A binder for this site on the DUF721 domain-containing protein faces a mixed chemical problem. Charged and polar groups lie among aromatic rings, across helices and strands, and any polar group that loses its water on binding needs a new partner.

Target sequence: MKRSEAKSLGQIIDEAINMTGQADDFNAYRLSSLWPDVVGQAINRMTTRRYVDSNHIFHVYLTSAVVKNELSFNRTALVEALNKAVGSTVITDIKFH

Starting antibody Fv: VH: QVQLVQSGAEVKKPGSSVKVSCKASGGNIIDFDISWVRQAPGQGLEWMGWIDVDGGGTNYAQKFQGRVIITADESSNTAYMELNSLKSEDTAVYYCAKSPAPEYDSDGIYNFMYFDIWGQGTMVTVSS VL: DIVLTQTPLSLPVSLGDQASISCRSSQSLLDSNGYFVLHWYLQKPGQSPKLLIYKTSDRASGVPDRFSGSGSGTDFTLKISRVEAEDLGVYFCSQSLYNFRSTFGAGTKLELK

Folding the sequences together gives this model.
Amino acid sequence: MKRSEAKSLGQIIDEAINMTGQADDFNAYRLSSLWPDVVGQAINRMTTRRYVDSNHIFHVYLTSAVVKNELSFNRTALVEALNKAVGSTVITDIKFH
Amino acid sequence: QVQLVQSGAEVKKPGSSVKVSCKASGGNIIDFDISWVRQAPGQGLEWMGWIDVDGGGTNYAQKFQGRVIITADESSNTAYMELNSLKSEDTAVYYCAKSPAPEYDSDGIYNFMYFDIWGQGTMVTVSS
Amino acid sequence: DIVLTQTPLSLPVSLGDQASISCRSSQSLLDSNGYFVLHWYLQKPGQSPKLLIYKTSDRASGVPDRFSGSGSGTDFTLKISRVEAEDLGVYFCSQSLYNFRSTFGAGTKLELK
Repeated sequence: MKRSEAKSLGQIIDEAINMTGQADDFNAYRLSSLWPDVVGQAINRMTTRRYVDSNHIFHVYLTSAVVKNELSFNRTALVEALNKAVGSTVITDIKFH
Repeated sequence: QVQLVQSGAEVKKPGSSVKVSCKASGGNIIDFDISWVRQAPGQGLEWMGWIDVDGGGTNYAQKFQGRVIITADESSNTAYMELNSLKSEDTAVYYCAKSPAPEYDSDGIYNFMYFDIWGQGTMVTVSS
Repeated sequence: DIVLTQTPLSLPVSLGDQASISCRSSQSLLDSNGYFVLHWYLQKPGQSPKLLIYKTSDRASGVPDRFSGSGSGTDFTLKISRVEAEDLGVYFCSQSLYNFRSTFGAGTKLELK
């Protein structure tokens, strides 16, 4: 079933305000949750913490310095892959720890 | 045993700023996540934001985004919360709180945001 | 924001009674790792909040076994099997599902009749 009902101006404004705040939090959670799908289980098992901060930086903690260095070389591609997986631009950078 | 000791009560004018400190003992603040939670008189608890002291990342509740700055200073083992453009509605007790160490299972290591140690609270009164 | 609705807001009891406090979430609190990220705090008069229960049912260190937490999805319960004077105060539920961001319920005041 398609959602195509007309809405009042007031409803559109209220929904836009709510969607901006809730969508940011939800998309940050979704992006973080998609990490295993993007990097695979081997790297996910080395990941001890991940979150998106209020400056739109994705923070990733890894137990392996080798993996950290390898992912750092591919940081731009990872940003693109994660944002594509969510379907919107959620992060602008990744910080590996 | 980790303890969090906060700075003393403050009385402020509307439009000014306040910076509350939260000094850790019994552990290194670099190992903690610090949240700030406030409670207006006779009201409930309101989460303001959080800092990953090690990584430096911060998350702020939308209501406070742009007015609150949460920082930490590893050398003094102290976290700070600065609230700008104060209004009378900001009159409250401000708590710092830490989250526990990561939990571990066969699928990985997980962090959970619940507050196992709380500071004693700092009363901030905003009045003309 | 995830809204937590606590009932009742005030719970008058006699010492020795059972007490039951409900926390209902506006959406499921199941995280991607299979945990329900709902926590309980007690704030005694004039004191800071203290952790009682985390991850729905796990008791914090030093919390007596007369406190128990349960629930899943959107519905959670804190029970006290036999209320003691030291249990009086305000009970808050809290969630931390999305990206470590927390919200609190409005609180339930446990008080003597």

All structures and binding outcomes here come from computational prediction, not measurement. H: and L: mark the antibody's heavy and light chains, each numbered sequentially, and residues without a prefix belong to the target. Each design is compared with its parent, the best design so far.

## Design 1

Is this binder improved by H:Asp52→Leu + L:Asn99→Met? It appears not; predicted binding worsens sharply. In CDR-H2, H:Asp52 forms a salt bridge with Arg49 and hydrogen bonds with Tyr51 and Tyr61. Leucine touches the same residues but cannot make those bonds. In CDR-L3, methionine gives up the hydrogen bond from L:Asn99 to the Val52 backbone. The lost polar pairings are the likely cost.

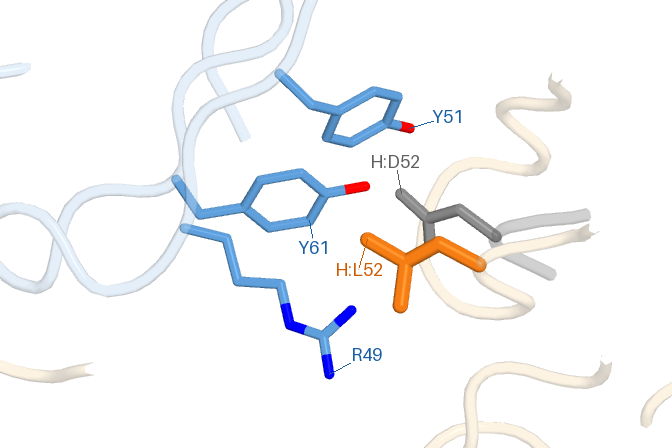
H:Asp52→Leu, with the old side chain in gray, the new one in orange, and target residues Arg49, Tyr51 and Tyr61 in blue. Here and below, any dashes link polar atoms that lie close in one sampled model; a bond that most other predictions lack is treated as absent in the text.

## Design 2

What happens to binding when the antibody carries H:Gly57→Tyr + L:Ser32→Asn? It is predicted to deteriorate greatly. In the parent, H:Gly57 of CDR-H2 grazes Tyr51, Asp53 and His59, while the backbone of L:Ser32 in CDR-L1 hydrogen bonds to Tyr29. The variant cannot be placed reliably on the target, so crowding by the new ring is only a guess.

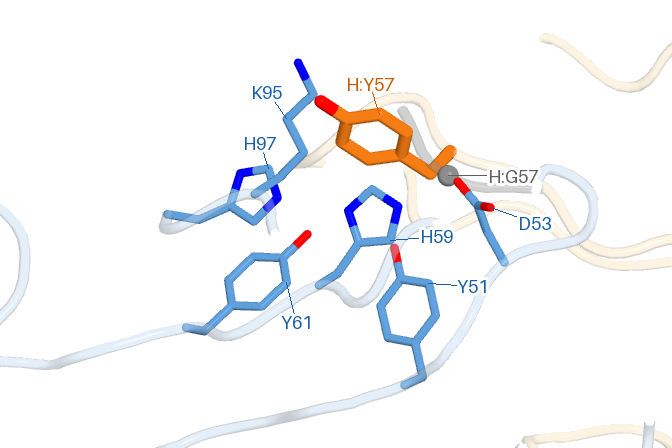
H:Gly57→Tyr beside Tyr51, Asp53, His59, Tyr61, Lys95 and His97.

## Design 3

Is complex formation favoured or disfavoured by H:Asp52→Gly + H:Asn111→Thr? Strongly disfavoured, in the prediction. Glycine removes the salt bridge to Arg49 and the hydrogen bonds to Tyr51 and Tyr61. In CDR-H3, threonine still rests against Arg49, but bonds to the Thr48 backbone where asparagine bonds to the arginine. The antibody shifts position, perhaps because its hold on Arg49 loosens.

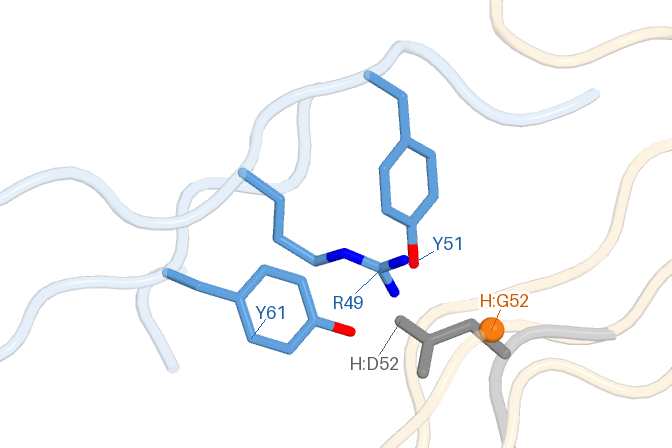
H:Asp52→Gly with Arg49, Tyr51 and Tyr61.

## Design 4

Is this binder improved by H:Asp54→Glu + L:Phe100→Tyr? It appears so; predicted binding improves. The longer glutamate in CDR-H2 lies against Tyr61, which aspartate hardly reaches. In CDR-L3, tyrosine keeps phenylalanine's contact with Tyr51 and adds packing and a hydrogen bond with Arg49. H:Asn111 releases Arg49, while H:Pro102, H:Tyr104 and H:Ile109 settle against Arg49, Thr48 and Thr47, respectively.

Both substitutions extend a side chain while keeping its character, and either may supply the gain. This design becomes the parent.

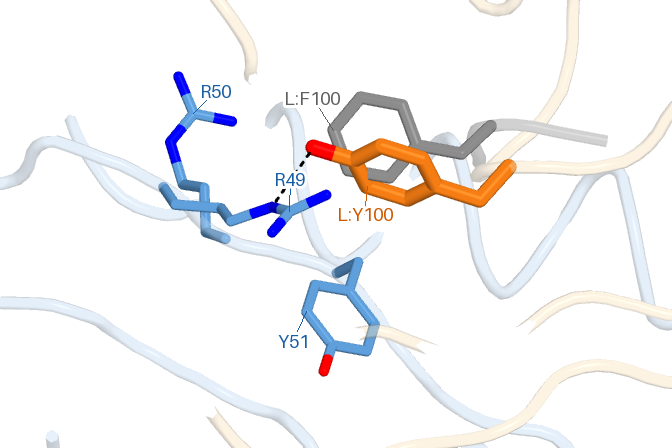
L:Phe100→Tyr with Arg49, Arg50 and Tyr51.

## Design 5

What happens to binding with H:Asp33→Trp + H:Gly57→Ile? Modelled binding falls steeply. Tryptophan cannot replace the salt bridge between H:Asp33 of CDR-H1 and Arg49, and isoleucine adds bulk where glycine skims Tyr51, Asp53 and His59. Either could be responsible, but the modelled complex is too uncertain to show new contacts.

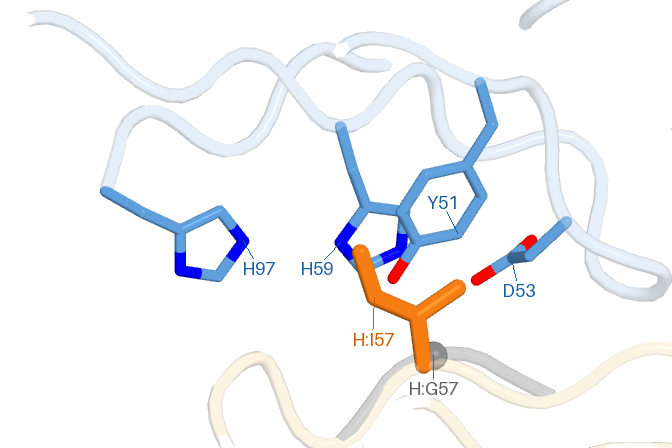
H:Gly57→Ile, laid onto the parent's pose, with Tyr51, Asp53, His59 and His97.

## Design 6

Is complex formation favoured or disfavoured by H:Asp33→Glu + H:Gly55→Ala? It is computed to be heavily disfavoured. Glutamate keeps the Arg49 salt bridge. Alanine, in CDR-H2, keeps the backbone hydrogen bond to Tyr61 and adds packing against Tyr61 and His97. These local contacts do not explain the drop. However, H:Pro102, H:Tyr104 and H:Ile109 lose the contacts gained in Design 4, suggesting that small additions can disturb the fit of a neighbouring loop.

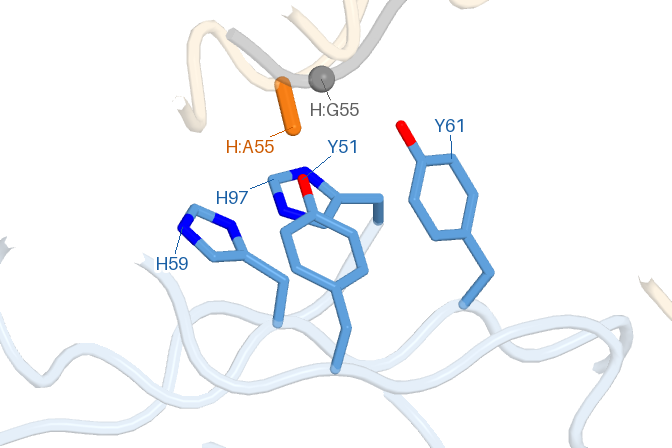
H:Gly55→Ala among Tyr51, His59, Tyr61 and His97.

## Design 7

Is this binder improved by H:Asp52→Ser + L:Ser32→Lys? It appears not; predicted binding is far weaker. Serine preserves the hydrogen bond to Tyr61 but loses aspartate's hold on Arg49 and Tyr51. Lysine replaces a light touch on Tyr29 with a positive charge near Arg50, and the antibody shifts. Lost attraction and added repulsion may both contribute.

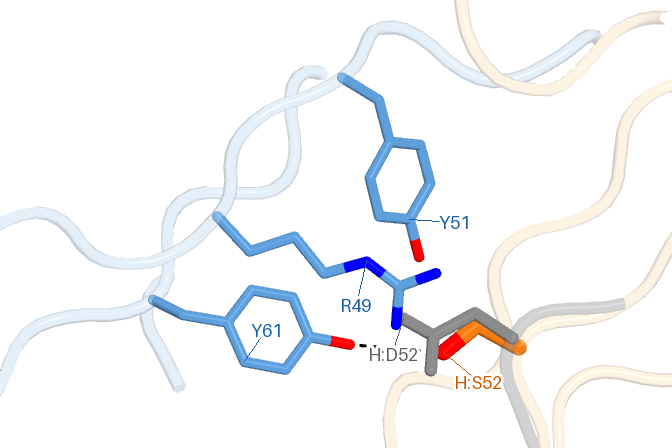
H:Asp52→Ser with Arg49, Tyr51 and Tyr61.

## Design 8

What happens to binding when the antibody carries H:Pro102→Asp + L:Arg101→Tyr? It is predicted to stay about level. Aspartate turns proline's packing against Arg49 into a salt bridge. In CDR-L3, tyrosine stays against Asp25 but forfeits arginine's salt bridge to it and hydrogen bond to Ser54. The gain and losses may cancel, and the parent is retained.

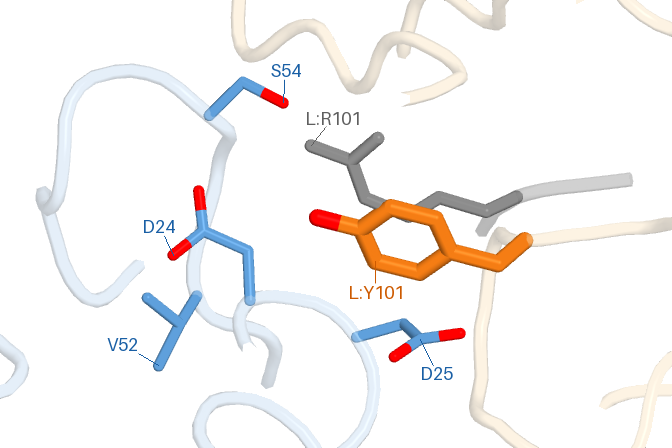
L:Arg101→Tyr with Asp24, Asp25, Val52 and Ser54.

## Design 9

Is complex formation favoured or disfavoured by H:Gly55→Val + L:Asp31→Glu? Disfavoured, as modelled. Valine meets His97 but loses glycine's backbone hydrogen bond to Tyr61, and L:Arg101 loses its bond to Ser54. Either acid at L:31 in CDR-L1 only brushes Tyr29, so the contacts point toward valine, though its effect is not isolated.

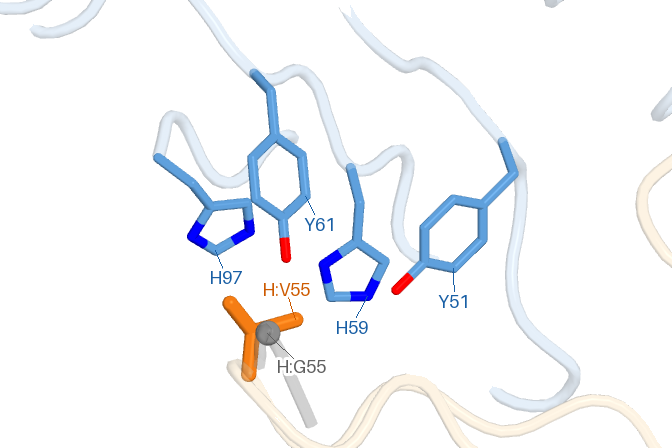
H:Gly55→Val among Tyr51, His59, Tyr61 and His97.

## Design 10

Is this binder improved by H:Trp50→Lys + L:Asn99→Ile? It appears not; computed binding worsens. The ring of H:Trp50 in CDR-H2 rests on Tyr51, whereas lysine gives up that contact and brings a like charge close to Arg49. Isoleucine cannot reproduce asparagine's hydrogen bond to the Val52 backbone and merely grazes Arg50. Both exchanges plausibly cost something.

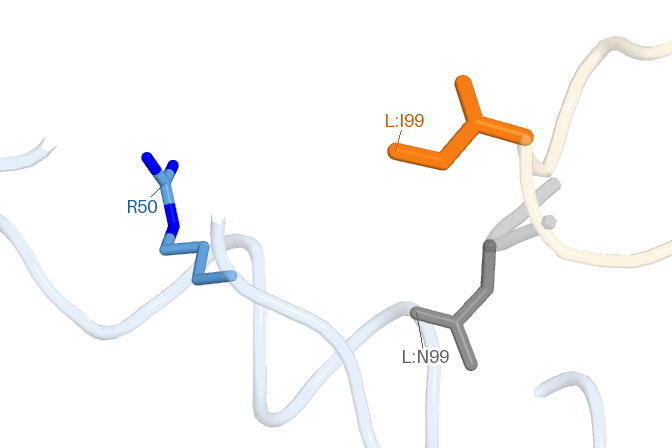
L:Asn99→Ile near Arg50, with the parent laid onto the new pose.

## Design 11

What happens to binding with H:Gly55→Tyr + L:Asp31→Trp? It is expected to deteriorate severely. Both rings find partners, tyrosine at Tyr61 and His97 and tryptophan at Tyr29, which aspartate scarcely meets. Yet the backbone bond from H:55 to Tyr61 disappears, H:Asp52 lets go of Tyr51, and H:Glu54 leaves Tyr61. The added packing seems to come at the expense of the existing CDR-H2 network.

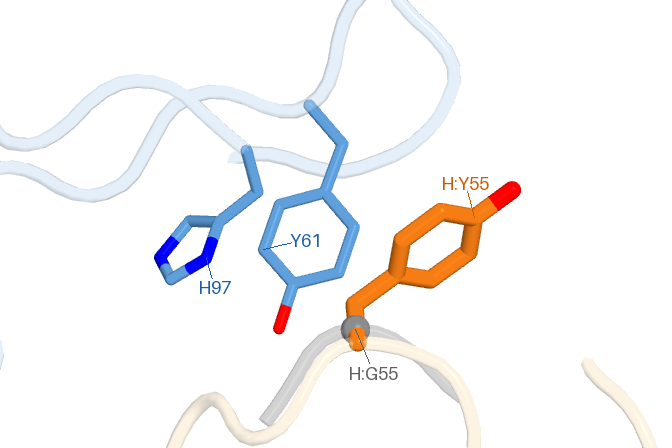
H:Gly55→Tyr near Tyr61 and His97, with the parent laid onto the new pose.

## Design 12

Is complex formation favoured or disfavoured by H:Gly55→Tyr + H:Asn59→Ile? Disfavoured, by prediction. Tyrosine again trades the backbone hydrogen bond for contact with Tyr61 and His97, and H:Glu54 again leaves Tyr61. H:Asn59 of CDR-H2 lies against Asp53 and hydrogen bonds to the backbone and side chain of Ser54. Isoleucine only skims this stretch, which probably suits an amide better than a hydrocarbon.

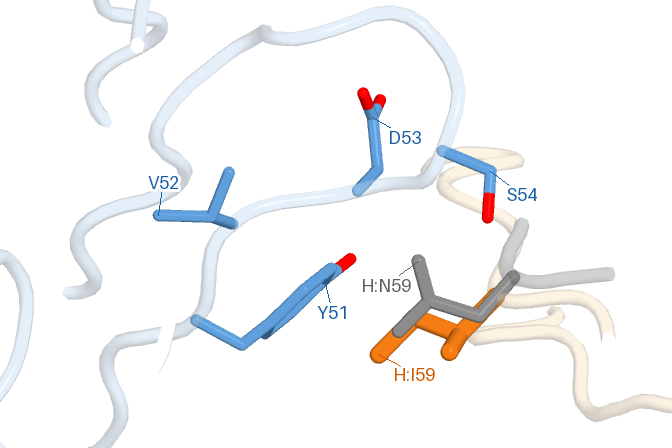
H:Asn59→Ile alongside Tyr51, Val52, Asp53 and Ser54.

## Design 13

Is this binder improved by H:Ala101→Pro + H:Ile109→Val? It appears so; modelled binding strengthens. Both positions lie in CDR-H3. Alanine has no lasting target contact, and proline just reaches Arg49. Valine keeps isoleucine's contacts with Thr48 and Arg49 but drops Thr47. The contacts do not account for the gain, although proline restricts the backbone and might hold the loop in a useful shape. Both substitutions pass into the new parent.

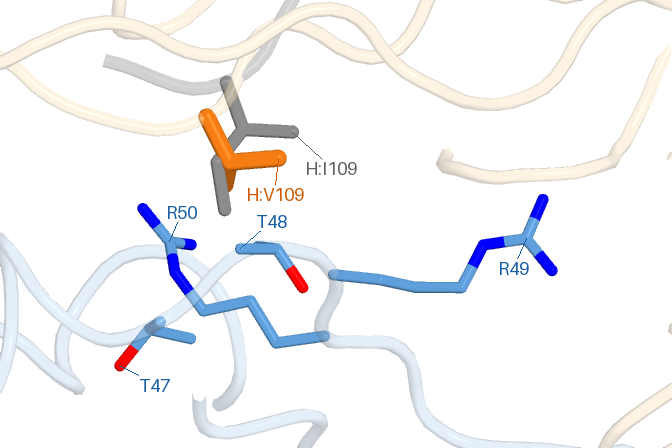
H:Ile109→Val with Thr47, Thr48, Arg49 and Arg50.

## Design 14

What happens to binding when the antibody carries H:Trp50→Met + L:Ser32→Ile? It is predicted to deteriorate. Methionine loses tryptophan's contact with Tyr51 and hardly reaches Arg49. Isoleucine retains the backbone bond to Tyr29 and adds contact with Ser33, but H:Pro102 and H:Tyr104 disengage from Arg49 and Thr48. Together with Design 10, this suggests that a flexible chain at H:50 is a poor replacement for a broad ring.

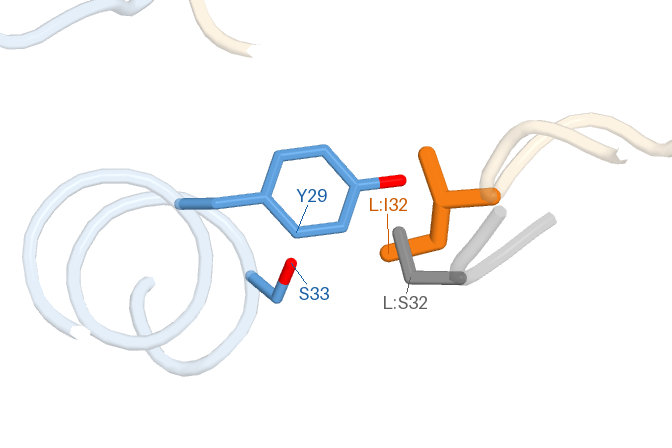
L:Ser32→Ile beside Tyr29 and Ser33.

## Design 15

Is complex formation favoured or disfavoured by H:Gly55→Glu + L:Tyr100→Arg? Strongly disfavoured, in the model. Glutamate lies against Tyr61 and His97 and hydrogen bonds to the latter, but glycine's backbone bond to Tyr61 is lost. Arginine gives up tyrosine's contacts with Arg49 and Tyr51 and sets a positive charge beside Arg49. Repulsion there and crowding in CDR-H2 are both plausible causes.

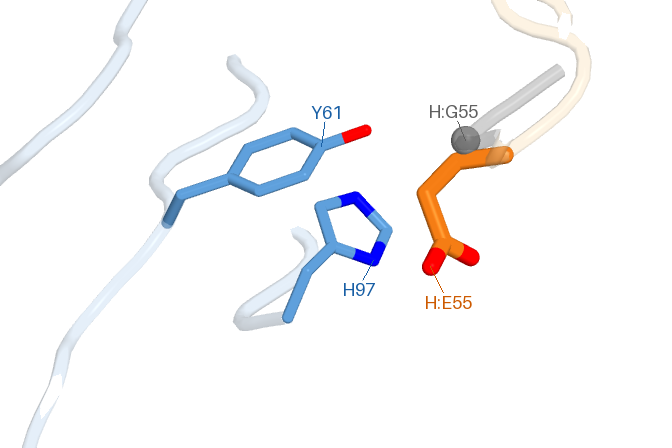
H:Gly55→Glu beside Tyr61 and His97.

## Design 16

Is this binder improved by H:Asp33→Asn + H:Asn111→Ser? It appears not; predicted binding is much worse. Asparagine at H:33 keeps aspartate's approximate shape but reduces the Arg49 salt bridge to a hydrogen bond. At H:111, a faint contact with Arg50 gives way to serine resting on Arg49, while H:Pro102 and H:Tyr104 lose their packing. Read with Design 6, this suggests that H:33 needs both charge and short reach, though neither design changes it alone.

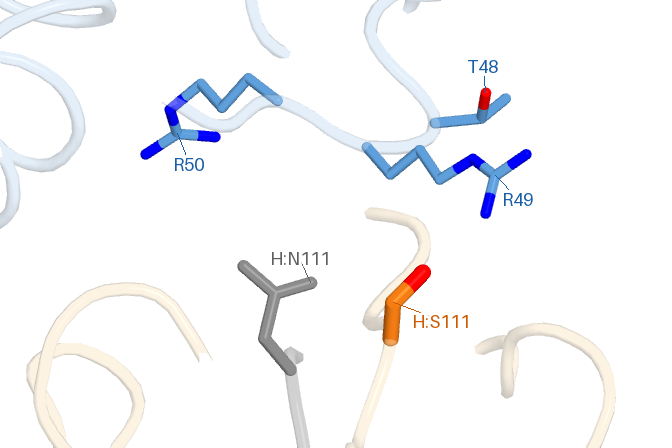
H:Asn111→Ser with Thr48, Arg49 and Arg50.

## Design 17

What happens to binding with H:Pro101→Gly + H:Ser106→Gly? Computed binding weakens. In the parent, proline brushes Arg49 and serine brushes Gln41 and Arg45, whereas neither glycine keeps a steady contact. Nearby, H:Pro102 and H:Tyr104 come away from Arg49 and Thr48. Glycine may make CDR-H3 too flexible, which fits the stiffening proposed for Design 13.

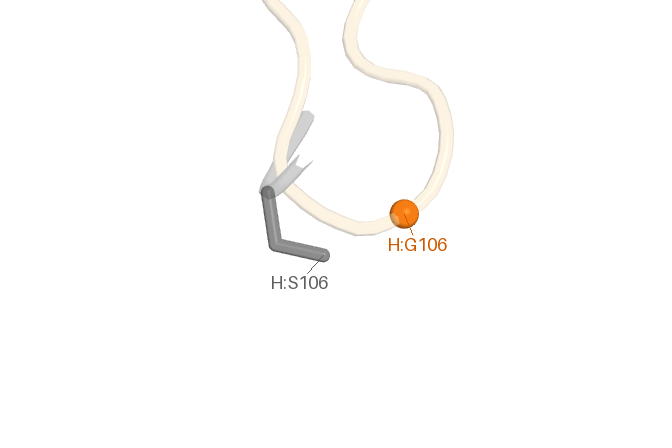
H:Ser106→Gly, with the parent laid onto the new pose and no target residue near enough to draw.

## What the target wants

The best design overall is Design 13, which carries H:Asp54→Glu + H:Ala101→Pro + H:Ile109→Val + L:Phe100→Tyr. It is predicted to bind far better than the starting antibody, and its interface is modelled with confidence.

Final sequence: VH: QVQLVQSGAEVKKPGSSVKVSCKASGGNIIDFDISWVRQAPGQGLEWMGWIDVEGGGTNYAQKFQGRVIITADESSNTAYMELNSLKSEDTAVYYCAKSPPPEYDSDGVYNFMYFDIWGQGTMVTVSS VL: DIVLTQTPLSLPVSLGDQASISCRSSQSLLDSNGYFVLHWYLQKPGQSPKLLIYKTSDRASGVPDRFSGSGSGTDFTLKISRVEAEDLGVYFCSQSLYNYRSTFGAGTKLELK

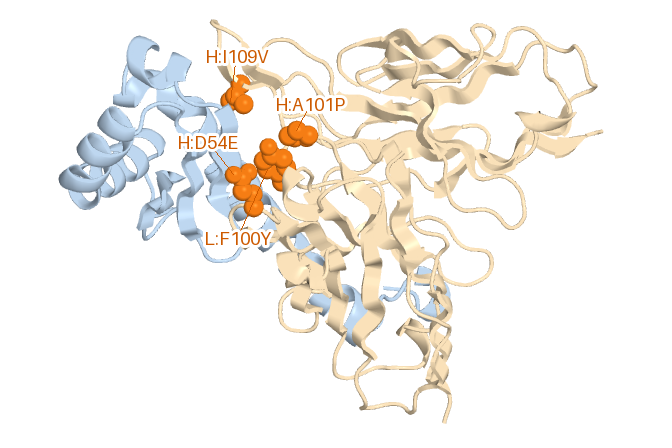
The whole final complex, with the target in pale blue, the antibody in pale orange, and side chains that differ from the start as orange spheres.

Because the substitutions come in pairs, preferences at single positions remain inferences. The predictions favour an interface centred on Arg49, Tyr51 and Tyr61. Short acidic side chains at H:33 and H:52 pair with Arg49, and H:Asp52 also hydrogen bonds to both tyrosines. Tryptophan at H:50 covers Tyr51, tyrosine at L:100 engages Arg49 and Tyr51, and glutamate at H:54 reaches Tyr61.

Around this centre, they favour glycine at H:55 and H:57, asparagine at H:59 for Ser54, and a CDR-H3 with proline at H:101 and valine at H:109 that lies against Thr48 and Arg49. On the helical side, L:Tyr98 covers Asp25, Phe26 and Tyr29, while L:Arg101 pairs with Asp25, a bridge that seems expendable when another forms at Arg49.

The predictions argue against positive charges near Arg49 or Arg50, side chains at H:55 or H:57, extra glycines in CDR-H3, and trading established polar bonds for hydrophobic contact.